A histidine, set in a helix beside an exposed strand, marked the binding site on the target, a Planctomycetota protein of the YbgC/YbaW acyl-CoA thioesterase family. All structures and binding effects described here were predicted by a model, and none was measured.

Target sequence, possibly a single domain: MTVAKHETSVRVRYAETDRMGIVYHGNYFQYFEIGRTEAMRSLGATYRALEERGFALAVVECAANFRAAAKYDDELRIVTIPAPAGRVRLRFDYEIWRGEKLLCEGFTVLACLREGKPVELPPEIRAMIGTA

Starting binder, 78 residues: GRATGTVYLLVRGRLLRATLEVERLDEDDPFALRVVIRFEEVPEPAGPIIEVEDTPDAYQKAVLQAAANIPEVAALIR

Predicted starting complex, target first:
Amino acid sequence: MTVAKHETSVRVRYAETDRMGIVYHGNYFQYFEIGRTEAMRSLGATYRALEERGFALAVVECAANFRAAAKYDDELRIVTIPAPAGRVRLRFDYEIWRGEKLLCEGFTVLACLREGKPVELPPEIRAMIGTA
Amino acid sequence: GRATGTVYLLVRGRLLRATLEVERLDEDDPFALRVVIRFEEVPEPAGPIIEVEDTPDAYQKAVLQAAANIPEVAALIR
Repeated sequence: MTVAKHETSVRVRYAETDRMGIVYHGNYFQYFEIGRTEAMRSLGATYRALEERGFALAVVECAANFRAAAKYDDELRIVTIPAPAGRVRLRFDYEIWRGEKLLCEGFTVLACLREGKPVELPPEIRAMIGTA
Repeated sequence: GRATGTVYLLVRGRLLRATLEVERLDEDDPFALRVVIRFEEVPEPAGPIIEVEDTPDAYQKAVLQAAANIPEVAALIR
């Protein structure tokens, strides 16, 4: 089943950069978060609504390939692709682009928790990633 | 270049061990890295604990910031 690709844009601010205007490696994970949060919102599965029902999503694994640096005032396009990763986990794949140049790619795997324990993904999450 | 490290986090009362792997993708470009972080809940720490904000993504940035204090990792990241 093909899962929807989501895009959003951010402008790099000084707070995200070192003294040479280069984005710190760690701040790319915040770009992943922005992409994931907006993808979930657009698909009707907001993190706030899940938490109100007692669910939490916790990152259990993440990875990034940093290929080229983003700089202050760059406009970045964040591409996010949700995917299944089992009954209690889901995956998001990310790409971060400046124009036609791929700057970073990676993923996060999250576990769905209730009271700190892994539980089966709720229906709105399963619908988002295309599993019944 | 390749390095590993371990960082301990306290998040929502849960103690997590974060294991970090950093690998240079291009020996001539210090920015070009692959980073992998895995998290596992553990009953007790084996090192200093960092308290992080109760958000799903606060951990990854905190891990990299704390890992900069591990010499072999610090040699690879900026």

The binder's third strand paired with the target's strand, making backbone hydrogen bonds to F66, A64, C62 and V60. Binder F31 reached the histidine, H25, from a loop, while the binder's helix lay against target G26 and F29. Each mutant was compared with the baseline, the best design up to that point.

The first mutant, R12H/A32Q, altered two binder loop residues. R12 had no steady contact, and A32 only grazed target F66 and R67. As a result of the pair, predicted affinity held, and the baseline stayed. Q32 rested against target R67 and H12 made no lasting contact, so the added packing apparently counted for little.

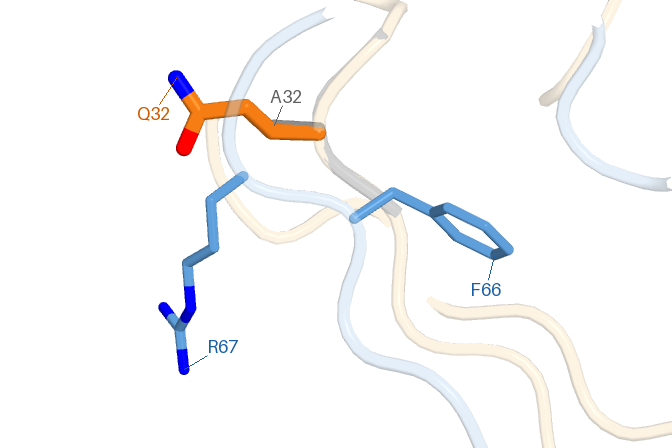
A32Q beside target F66 and R67, with the old side chain gray, the new one orange and target residues blue. Each close-up shows one of several predicted models, with close polar atoms joined by dashes; only those that persist from model to model count as bonds in the text.

R38A/K61R removed a strand arginine's salt bridge to target E61 and replaced a helix lysine that touched target G26 and hydrogen-bonded to N27. It seemed that these edits were inconsequential for predicted binding. A38 hardly reached the target, and R61 kept only the G26 contact, suggesting that the two polar links were dispensable here.

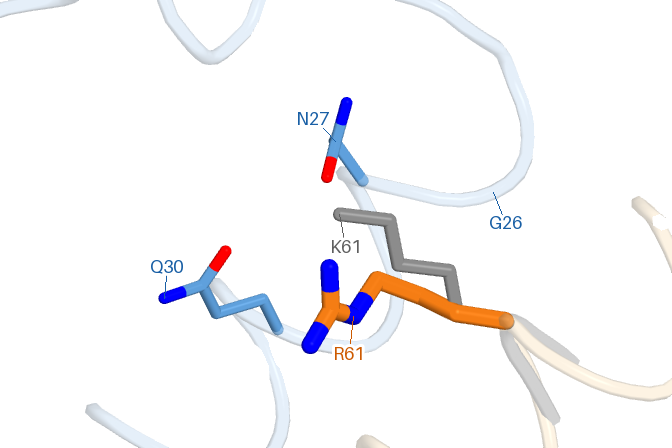
K61R near target G26, N27 and Q30.

V35A/E41A shortened two strand residues: V35, which lay against target F66, and E41, which had no steady partner. The pair could be thought of as neutral for modelled binding. A35 lost the F66 contact but kept its backbone bond to target A64, and binder I37 now touched target F29, perhaps compensating.

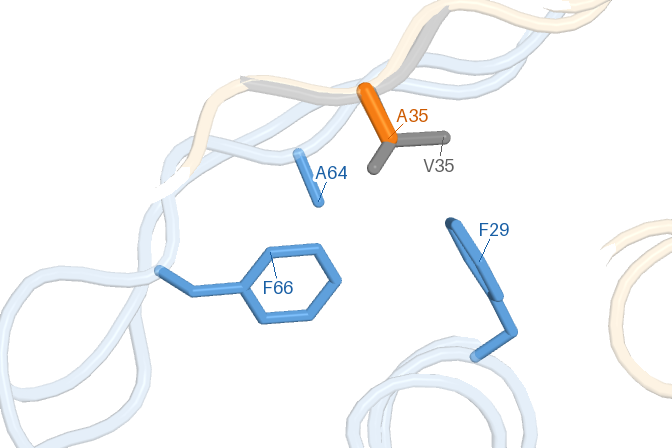
V35A with target F29, A64 and F66.

V35Y/R38D put a ring in place of the valine on target F66 and reversed the charge facing target E61. Computed affinity held as a result. Y35 preserved both the packing and the backbone bond, while D38 sat near a like charge. Strand pairing relies on the main chain, which may explain this tolerance.

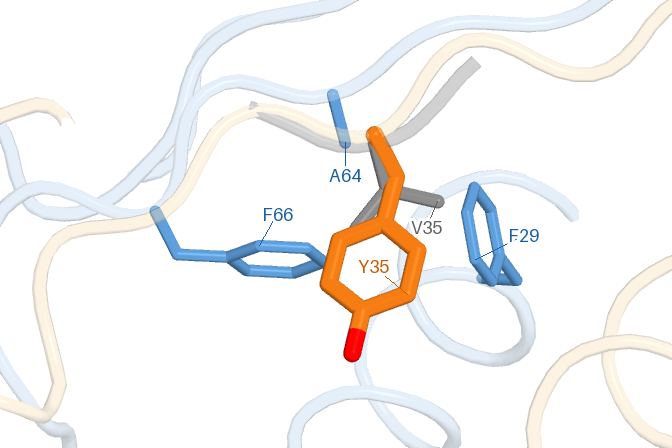
V35Y with target F29, A64 and F66.

I37V/R38K trimmed the isoleucine on target C62 and exchanged the arginine at target E61 for lysine. In the baseline, these edits appeared inconsequential for predicted binding. V37 retained its packing and backbone bond, and K38 touched E61 without a salt bridge. Valine, branched like isoleucine and well suited to strands, evidently sufficed.

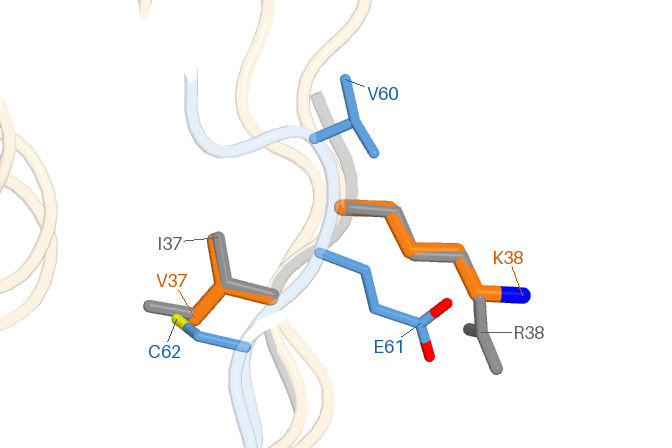
I37V and R38K opposite target V60, E61 and C62.

L33I/R38G changed the leucine that touched target H25 and paired with F66, and stripped away the side chain facing target E61. This too was best regarded as neutral in the predictions. I33 kept the leucine's contacts and added packing on F66, while G38 scarcely met the target. Elsewhere, binder R78 gained a salt bridge to target D18, and binder F31 lost touch with target R67, so gains and losses may have balanced.

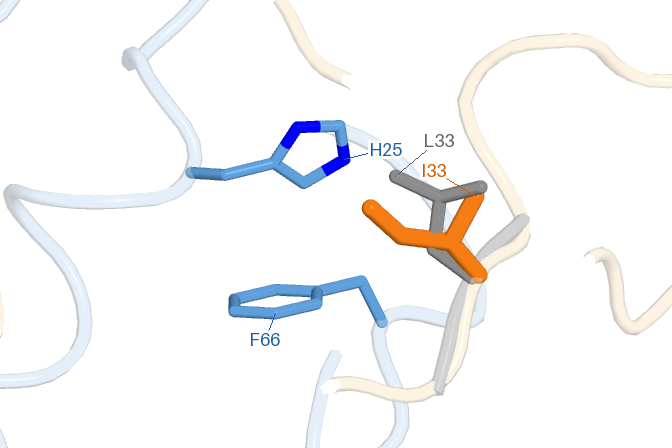
L33I beside target H25 and F66.

V36T/R78M replaced a strand valine lying on target A63 and the terminal arginine, which had no steady contact in the baseline. As a result, predicted affinity increased, and this mutant became the baseline. T36 still lay on A63, and M78 had no lasting partner. Binder Y59 gained a hydrogen bond to the backbone of target V59, and binder K61 packed against target N27. Threonine keeps valine's shape while adding a hydroxyl, which might suit a partly exposed strand, but neither edit was tested alone.

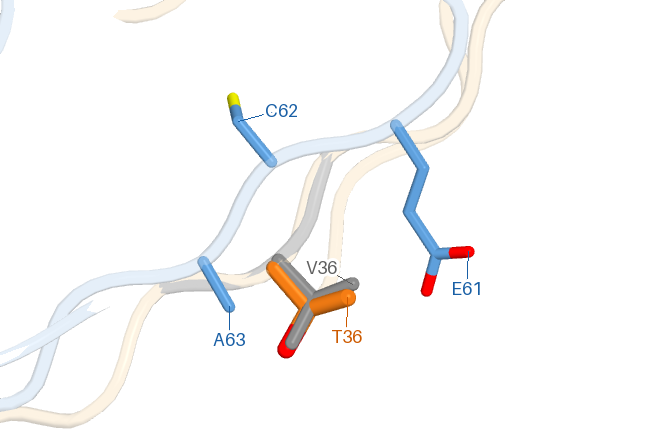
V36T opposite target E61, C62 and A63.

L25Q/R34E changed two binder residues that met target N65, the leucine by packing and the arginine by a hydrogen bond. The pair seemed unfavorable to predicted binding and was dropped. Both new side chains only brushed N65, and a salt bridge that the baseline now made between binder R12 and target E51 disappeared. Loosening the hold on N65 was a plausible cause.

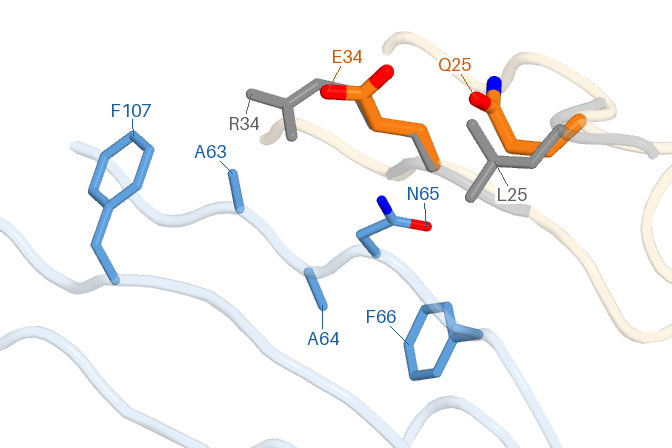
R34E and L25Q around target N65, with A63, A64, F66 and F107.

L33M/K61E replaced the leucine on target H25 and the lysine that touched target G26 and hydrogen-bonded to N27 and Q30. The result amounted to a downgrade in modelled binding. M33 kept the leucine's contacts, whereas E61 of the binder retained G26 and Q30 but lost N27. The binder's R12 salt bridge and Y59 hydrogen bond also vanished. Since arginine had been tolerated at position 61 without the N27 bond, the charge reversal or the more flexible methionine was the likelier cause.

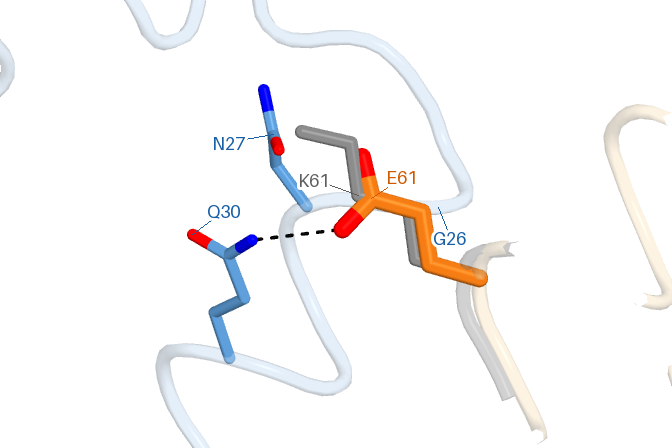
K61E near target G26, N27 and Q30.

I37F/L64I enlarged the strand residue on target C62 and reshaped a helix leucine that touched target H25. Predicted affinity decreased as a result. F37 kept C62 and reached target F29, and I64 met F29 instead of H25. Binder Q60 lost contact with target V59, and the R12 and Y59 links were again absent. The ring may have crowded the helix, although isoleucine also favors helices less than leucine does.

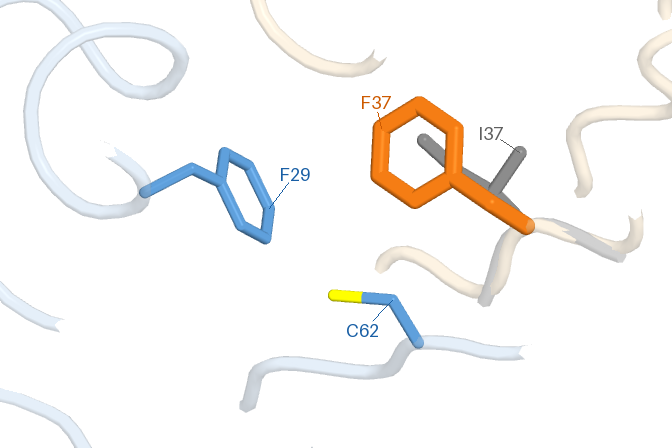
I37F with target F29 and C62.

F31Y/Q60R added a hydroxyl to the ring nestled among target H25, Y28 and F66 through A69, and replaced a glutamine touching target F29, V59 and C62. These edits appeared unfavorable to computed binding. Y31 hydrogen-bonded to target Y28 and the V23 backbone but gave up F66 and R67. R60 left F29 and approached the like charge of target R36. Either lost packing or repulsion could have outweighed the new bonds.

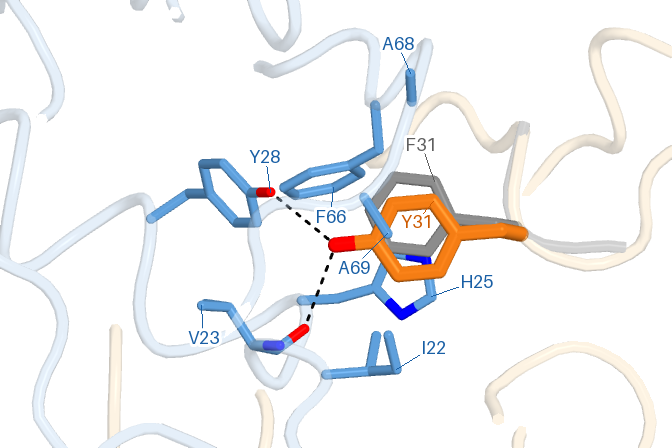
F31Y among target I22, V23, H25, Y28, F66, A68 and A69.

F31I/Q60F revisited those positions, removing the ring beside target H25 and placing one near target F29. The exchange was a downgrade in predicted binding. I31 kept the backbone bond to H25 but packed only against target A68 and A69. F60 touched target F29 and C62 but not V59. Isoleucine probably filled the pocket less well, though the glutamine's removal may also have mattered.

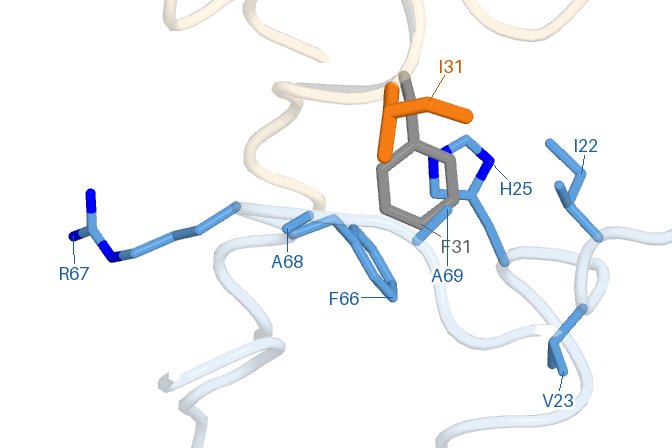
F31I among target I22, V23, H25, F66, R67, A68 and A69.

A32Y/L33M enlarged the alanine that skimmed target F66 and R67 and again replaced the leucine on target H25. As a result, predicted affinity fell sharply. Y32 packed on F66 and R67 and hydrogen-bonded to R67, while M33 touched H25 and F66. However, binder L25 left target N65, and the R12 and Y59 links were lost. The bulky tyrosine may have gained local contacts by displacing others, though methionine had now appeared in two setbacks.

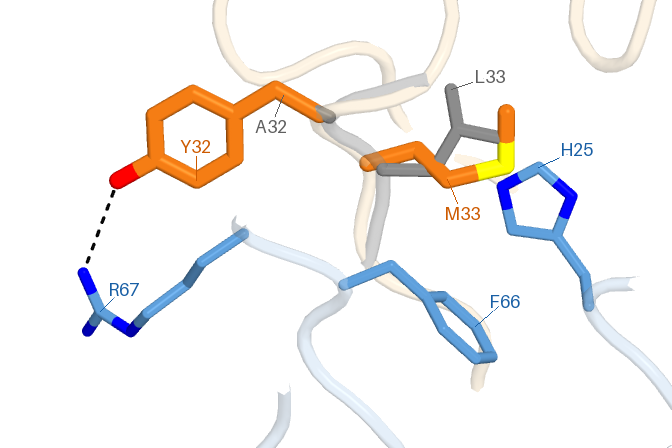
L33M and A32Y beside target H25, F66 and R67.

R38K/A58V changed the arginine resting on target E61 and a helix alanine that just reached target E33. The pair seemed inconsequential for modelled binding. K38 still rested on E61, and V58 had no steady contact, consistent with both positions being peripheral.

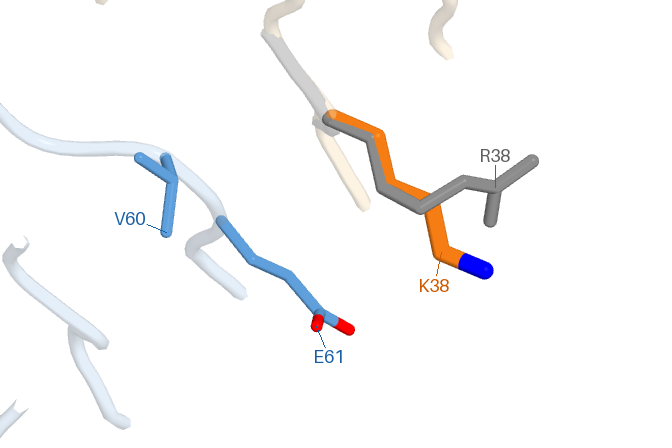
R38K opposite target V60 and E61.

A66V/L76R altered two helix residues, neither in steady contact with the target. It proved a large upgrade to predicted binding and became the baseline. The new side chains made no lasting target contact either, but the interface shifted. Binder R14 met target L113, binder V35 met target F29, and binder Y59 traded its hydrogen bond for packing on target A58. Binder D57 no longer lay near the like charge of target E33, and binder Q60 stopped packing on F29. The edits may have repositioned the helix, but the contacts did not reveal how, or which edit was responsible.

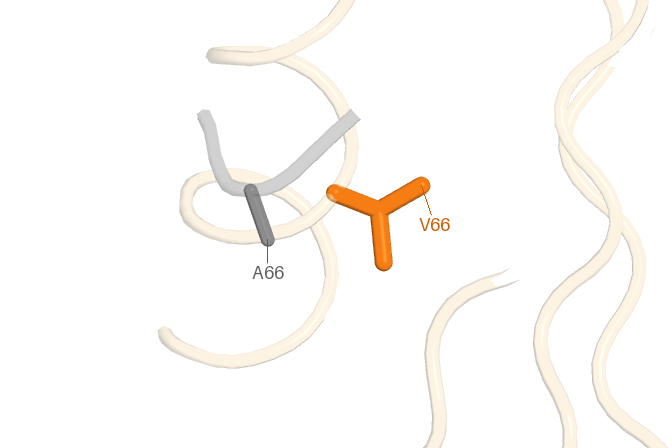
A66V, with the old binder laid onto the new pose and no target residue close enough to draw.

R14L/Y59L replaced the second-strand arginine on target L113 and the helix tyrosine on target A58. As a result, predicted affinity dropped steeply, and the baseline stayed. Neither leucine held a target contact. Binder V35 also lost target F29, and binder Q60 lost its contact with target E33 and its hydrogen bond to the F29 backbone. The longer side chains had probably steadied this edge of the interface.

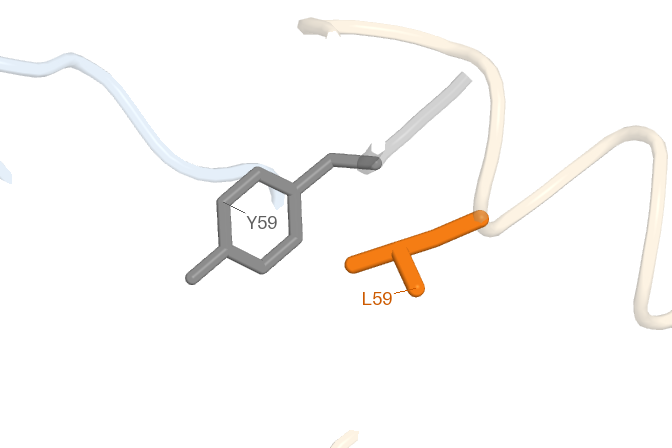
Y59L, with the old binder laid onto the new pose and no target residue close enough to draw.

The best design carried V36T/R78M/A66V/L76R. It was predicted to bind far better than the starting binder, with a confidently modelled interface.

Final binder: GRATGTVYLLVRGRLLRATLEVERLDEDDPFALRVTIRFEEVPEPAGPIIEVEDTPDAYQKAVLQVAANIPEVAARIM

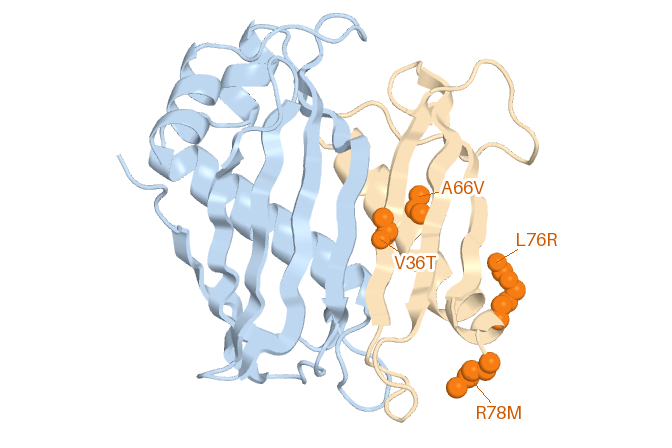
The final complex, with the target pale blue, the binder pale orange and side chains that differ from the start as orange spheres.

Overall, the predictions favored a binder strand paired through its backbone with target V60, C62, A64 and F66. On the binder, they favored phenylalanine at 31 beside target H25, leucine or isoleucine at 33, and isoleucine or valine at 37. Binder L25 and R34 held target N65, while R14 and Y59 reached target L113 and A58. In the final helix, Q60 hydrogen-bonded to target R36 and the F29 backbone, and nonpolar V63, L64 and A67 covered target F29. Binder positions 35 and 38 tolerated varied side chains, and the largest gain came from V66 and R76, away from direct contact.

The predictions disfavored mutants that loosened the hold on target N65, replaced binder F31 and Q60, or shortened binder R14 and Y59. Rings at binder 32 or 37, methionine at 33, glutamate at 61 and isoleucine at 64 also accompanied losses. Because edits came in pairs, each of these remained a caution rather than an isolated cause.